The target is the stationary phase inducible protein CsiE, from Enterobacteriaceae: MMPTLAPPSVLSAPQRRCQILLTLFQPGLTATTATFSELNGVDDDIASLDISETGREILRYHQLTLTTGYDGSYRVEGTVLNQRLCLFHWLRRGFRLCPSFITSHFTPALKSELKQRGIARNFYDVPIYKR

The starting binder is a nanobody: EVQLLESGGGEVQPGGSLRLSCAASGFQFSENNMSWYRQAPGKQREWVSTIVPDGNTLYAESVKGRFTISRDNAKNTLYLQMSSLRAEDTAVYYCAKWKNPDSVSASESDKYWGQGTLVTVKP

The predicted pose of the binder on its target:
Amino acid sequence: MMPTLAPPSVLSAPQRRCQILLTLFQPGLTATTATFSELNGVDDDIASLDISETGREILRYHQLTLTTGYDGSYRVEGTVLNQRLCLFHWLRRGFRLCPSFITSHFTPALKSELKQRGIARNFYDVPIYKR
Amino acid sequence: EVQLLESGGGEVQPGGSLRLSCAASGFQFSENNMSWYRQAPGKQREWVSTIVPDGNTLYAESVKGRFTISRDNAKNTLYLQMSSLRAEDTAVYYCAKWKNPDSVSASESDKYWGQGTLVTVKP
């Protein structure tokens, strides 16, 4: 039984795509189209389009490739640096678009780990995302 | 008013092929997301494929590599070329026009639907 309360009744396409991308960077999570349908409260057709558009964006702006494994799970492939810069960009947007999602799913420890590895000086000053 | 009329369904042997058509009217066909869905007896309606205005195509995992969605904007017609058909592909197939690409509702009210065309793949 899926005990989902009605999801936030309106997630815009930018909000849905932000939640998809941030979920793809959570460690240990296996995500399929159904994962994102449930996360965003949309049918598989909308989820599939959102996933495809997310893949196009990360390829265009971050040189990252969204691939699908044998089991239907999604992976982000590309350099660790580009993955972390992409994550920081979307965390910055996510504080505006999806603040409760950020607070529920991303901990201070994860943010601190990414800063410690020298990818960005803080989440809000990643230069690739200043535009 | 939006009108969608599917055709091309029928009976086919496993491994066979069919081409479904959907004649569309009442909207700017080329500017809209168009999809195919299917509903097997006793099951929920399930998404099959989508074509978007820029020509990008999307497929459910169960049909990837076997089905091809396309459209002819001059004829306002959506197509689904089905090949390598299997018994589990037996269903009523529906053409759908998205009301809004930003829709967040999971309800059927987010689409305009055709009446459907039956595809039967014999066991």

The site is mostly helical, with acidic D44 and D45 beside hydrophobic I46 and L49. Numbering runs sequentially along each chain, with no antibody scheme. On the binder, framework residue W47 lies against target D44, D45 and S48, while Y37 hydrogen-bonds to D45. In CDR2, V52 and L58 cover target L49, N56 hydrogen-bonds to target S52, and D54 pairs with target R56. In CDR3, W98 spans target D45, I46 and L49, K111 forms a salt bridge with D45, and P101, D102 and V104 reach toward target V10, A13 and R16.

All structures here are computed, and every binding outcome is a prediction from a modeled interface, not a measurement. Each trial is compared with the template, the best design so far.

The first trial changes the binder's CDR3 with K111N, and predicted binding is far weaker than the template's. Asparagine is shorter than lysine and uncharged, so it cannot keep the salt bridge to target D45. The variant has no reliable placement, but losing that charge is a likely cause.

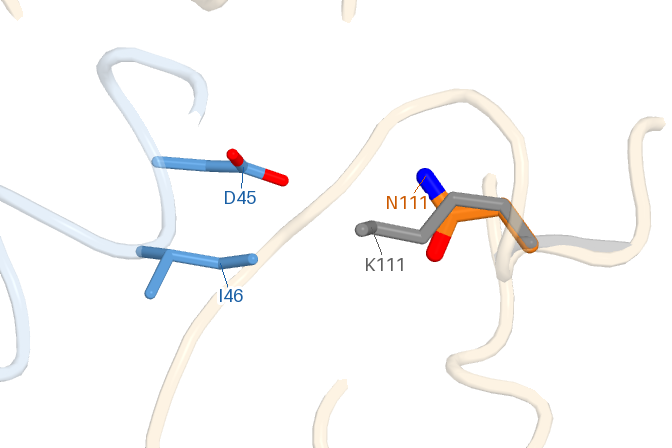
K111N near target D45 and I46, with the old side chain gray, the new one orange and target residues blue. Throughout, dashed lines are the polar contacts of just the one model drawn; the text counts only contacts that most of the models share.

Trial 2 combines T50I and D102K, and the variant is expected to associate much less readily. Binder T50 only grazes target D45, while D102 touches target A13 and makes a backbone hydrogen bond with R16. A lysine could repel that arginine, but no dependable complex emerges, and the two changes cannot be separated.

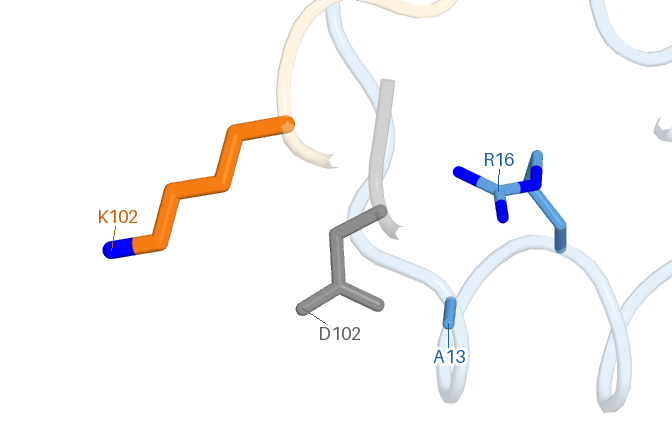
D102K beside target A13 and R16.

Trial 3 makes Q28T in CDR1, and predicted affinity improves. Neither side chain has a steady contact with the target. Elsewhere, binder Y37 stops packing against target D45, so the contacts do not explain the gain. Q28T joins the template.

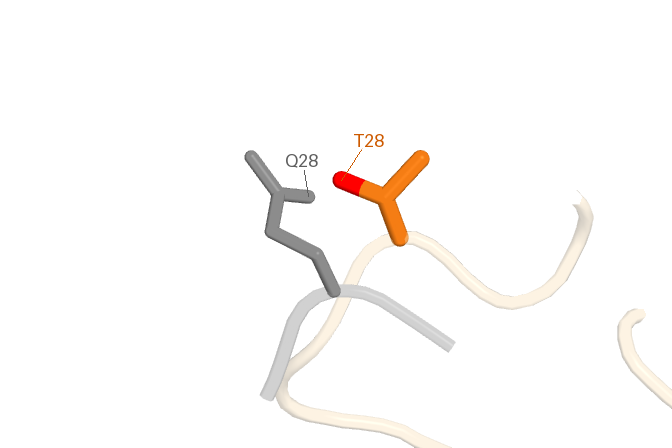
Q28T, with no target residue close enough to draw.

Trial 4 stays in CDR1 with N33S, and the computed binding call is much weaker. N33 only brushes target L49, and the serine variant cannot be placed with confidence. So light a contact hardly accounts for the loss, though asparagine may help shape the binding loops.

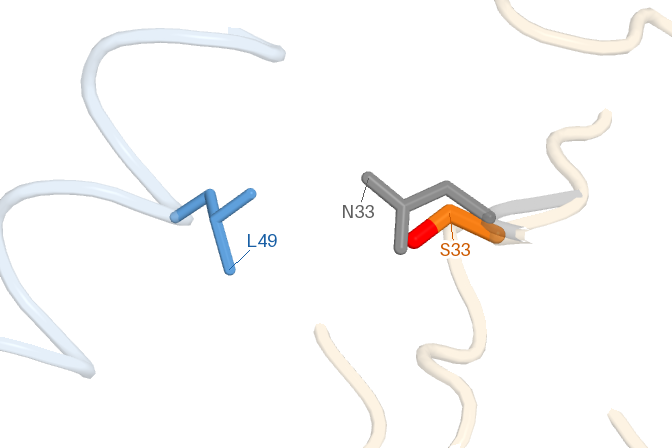
N33S next to target L49.

With L58K in trial 5, the nanobody is predicted to associate far less readily. This CDR2 leucine rests on target S48 and L49, whereas the lysine version finds no convincing fit. Putting a charge against a hydrophobic side chain is probably costly.

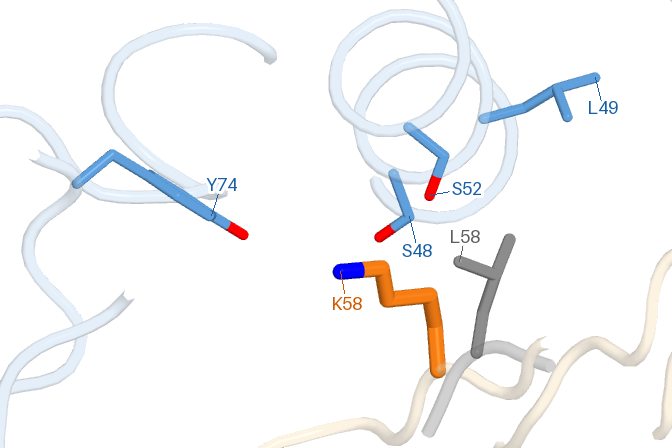
L58K among target S48, L49, S52 and Y74.

Trial 6 tries L58H, and modeled affinity is severely compromised. Leucine's packing on target S48 and L49 again gives way to an uncertain complex. Histidine is mostly neutral, so its polarity or flat shape may be enough to spoil the fit.

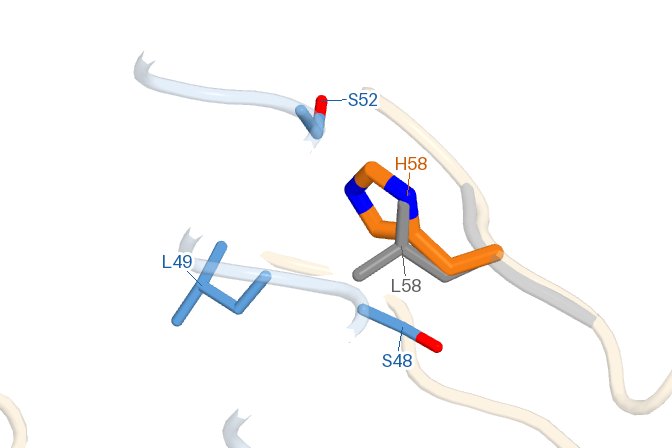
L58H facing target S48, L49 and S52.

Trial 7 puts W98E in CDR3, and predicted binding weakens sharply. The tryptophan covers target D45, I46 and L49. Glutamate removes that broad surface and would bring a negative charge close to D45. Repulsion is plausible, although there is no trustworthy structure to show it.

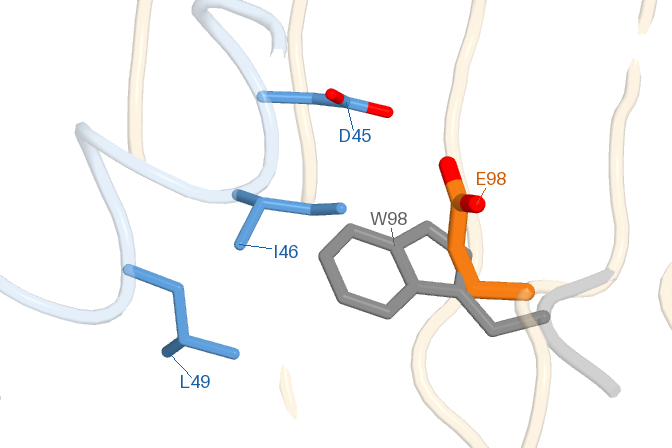
W98E alongside target D45, I46 and L49.

Trial 8 pairs L58N with W98F, and the computed result is much poorer association. Both original binder residues touch target L49. One becomes polar and the other smaller, which may thin the cover over that leucine. The variant's position is unresolved, and neither change can be blamed alone.

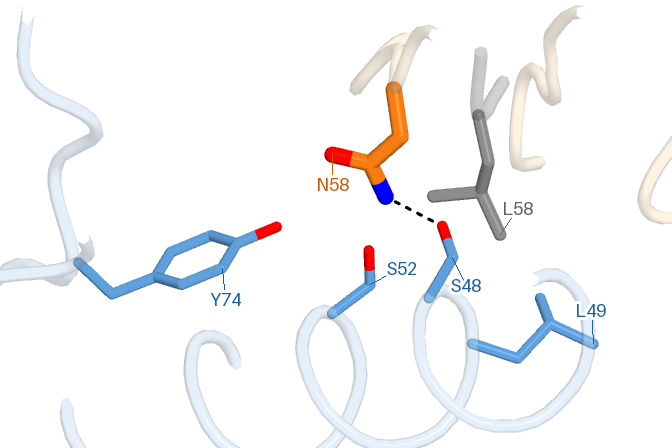
L58N near target S48, L49, S52 and Y74.

Trial 9 tests W98R, and expected affinity is improved. Arginine gives up tryptophan's contact with target L49, still lies against I46, and forms salt bridges with D43 and D45. Its hydrocarbon stem and positive tip appear to suit this mixed surface, and the contrast with glutamate points to charge.

The surrounding contacts shift too. Binder Y37 moves its hydrogen bond from target D45 to D43, and K111 loses its bridge to D45. Binder E61 now meets target G72, and V104 meets target V42. W98R is carried forward.

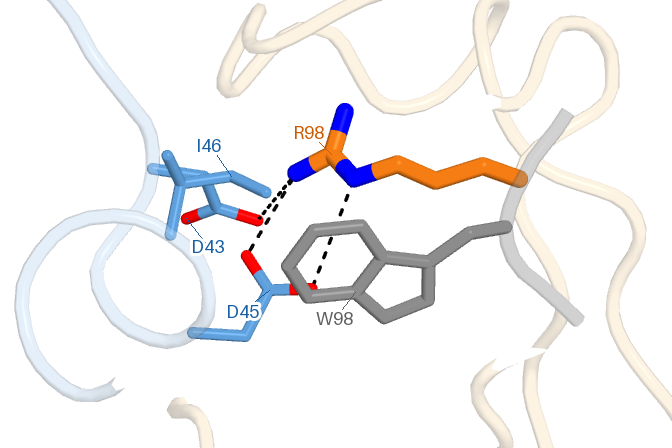
W98R with target D43, D45 and I46.

Trial 10 makes V104S in CDR3, and the predicted call is weaker binding. Valine nestles against target V42 and I46, and its backbone hydrogen-bonds to the backbone of D43, in a target loop. Serine keeps both packing partners but loses that bond. The branched, nonpolar valine may hold the two backbones together better.

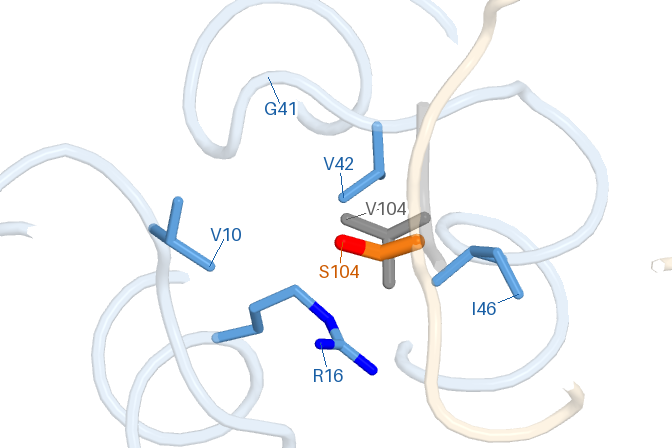
V104S amid target V10, R16, G41, V42 and I46.

Trial 11 combines V104Q and A106K, and the modeled variant associates far less readily. Glutamine retains the target V42 contact and the D43 backbone bond, adds a hydrogen bond to the backbone of target L11, and loses I46. Where alanine touches only target D43, lysine also reaches V42 and hydrogen-bonds to S37. The added contacts may not repay the cost of burying polar groups, though neither change is tested alone.

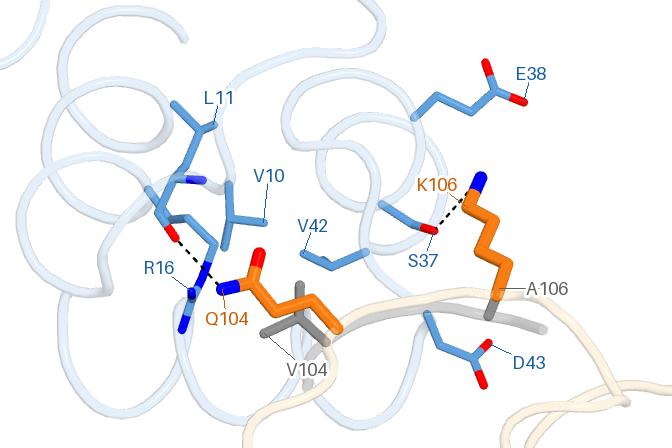
V104Q and A106K near target L11, S37, V42 and D43.

Trial 12 brings V52L and N56L into CDR2, and predicted affinity rises. In the template, binder V52 now only skims target L49, and the longer leucine packs against it. Binder N56 gives up a hydrogen bond to target S52 and packing on target R56, leaving a leucine in faint contact with L49 and R56. Better hydrophobic cover around L49 is a reasonable explanation, but the credit belongs to the pair. Both enter the template.

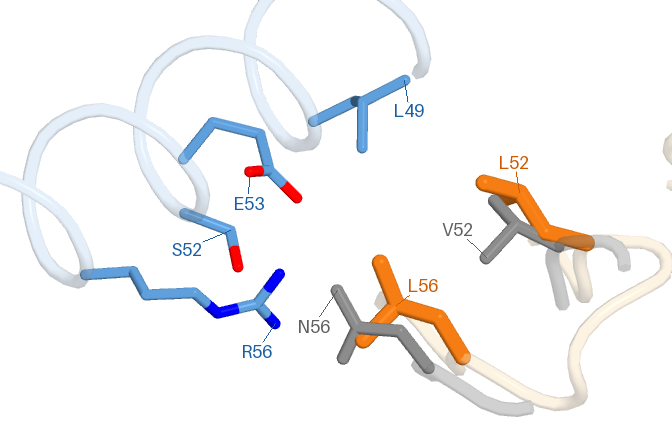
V52L and N56L opposite target L49, S52, E53 and R56.

Trial 13 introduces T50H in CDR2, and computed binding is greatly weakened. Threonine scarcely reaches target D45, while histidine presses against it. The larger ring may crowd an aspartate that already pairs with binder R98.

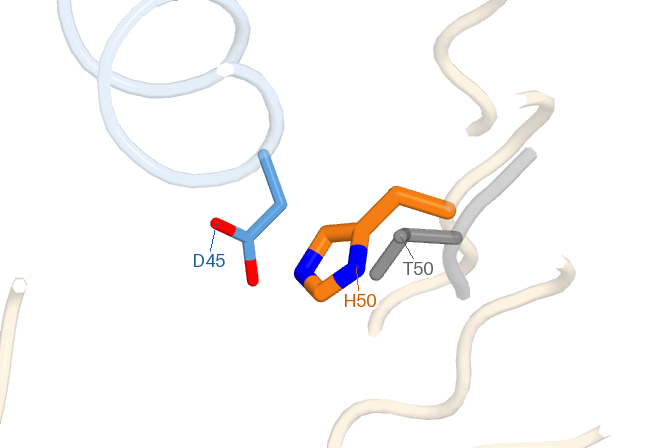
T50H beside target D45.

Trial 14 joins L58K to the CDR3 change S105K, and association is predicted to be far less favorable. Binder L58 sits on target S48 and L49, S105 just grazes target D43, and the variant has no reliable bound arrangement. This agrees with L58K alone and leaves the effect of S105K unknown.

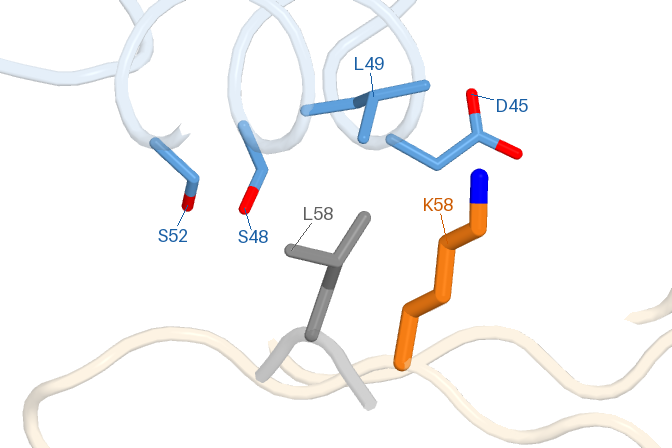
L58K with target D45, S48, L49 and S52.

Trial 15 makes Y59R in CDR2, and modeled affinity is essentially unaltered. Tyrosine and arginine each make only glancing contact with target S48, which suggests a position at the edge of the interface. The template keeps Y59.

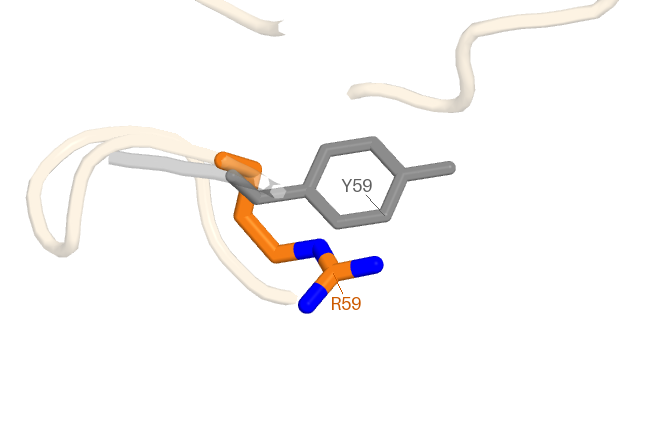
Y59R, with no target residue near enough to show.

Trial 16 tries L58I, and predicted binding is weaker. Isoleucine holds on to target L49 but trades S48 for D45. The loss is milder than with lysine or histidine, suggesting that hydrophobicity matters here and that leucine's branching adds a better fit.

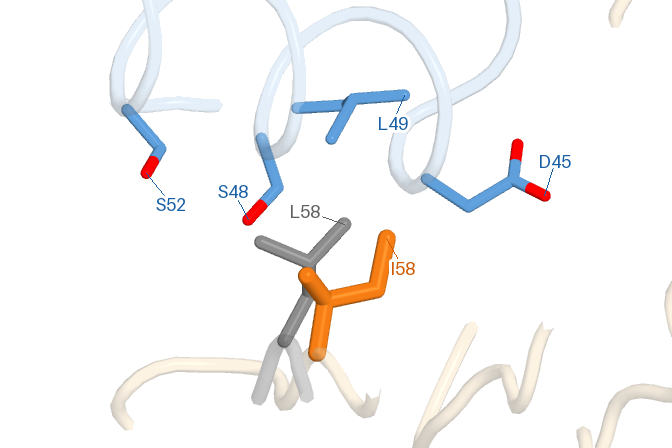
L58I facing target D45, S48, L49 and S52.

The best design is the trial 12 variant, carrying Q28T, V52L, N56L and W98R: EVQLLESGGGEVQPGGSLRLSCAASGFTFSENNMSWYRQAPGKQREWVSTILPDGLTLYAESVKGRFTISRDNAKNTLYLQMSSLRAEDTAVYYCAKRKNPDSVSASESDKYWGQGTLVTVKP

It is predicted to bind far better than the start, with moderate confidence in the modeled interface.

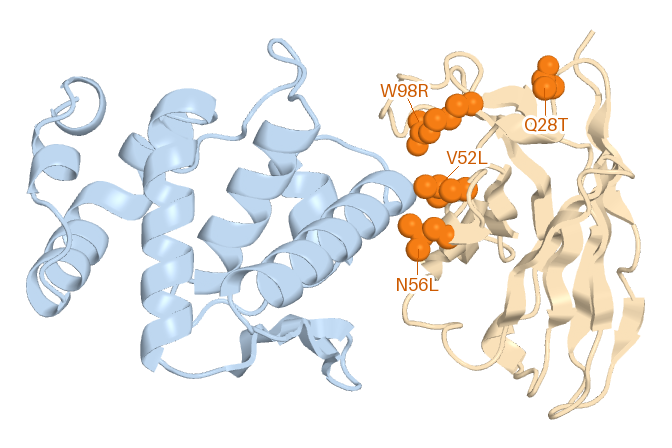
The whole complex, with the target pale blue, the binder pale orange and the Q28T, V52L, N56L and W98R side chains as orange spheres.

Against CsiE, the predictions favor positive charge facing target D43 and D45. Binder R98 bridges both and leans on I46, while K111 and Y37 engage D43 in the best design and aromatic W47 covers D44, D45 and S48. Beside these, the models prefer well-fitted nonpolar side chains: leucine at binder 58 on target S48 and L49, the leucine pair at binder 52 and 56 near L49, and valine at 104 against target V42 and I46, with its backbone bonded to D43.

They disfavor an acid at binder 98, polar replacements at 58 or 104, a bulky ring at 50 and loss of the charge at 111. They also prefer T28 and N33 in CDR1, for reasons the contacts do not reveal.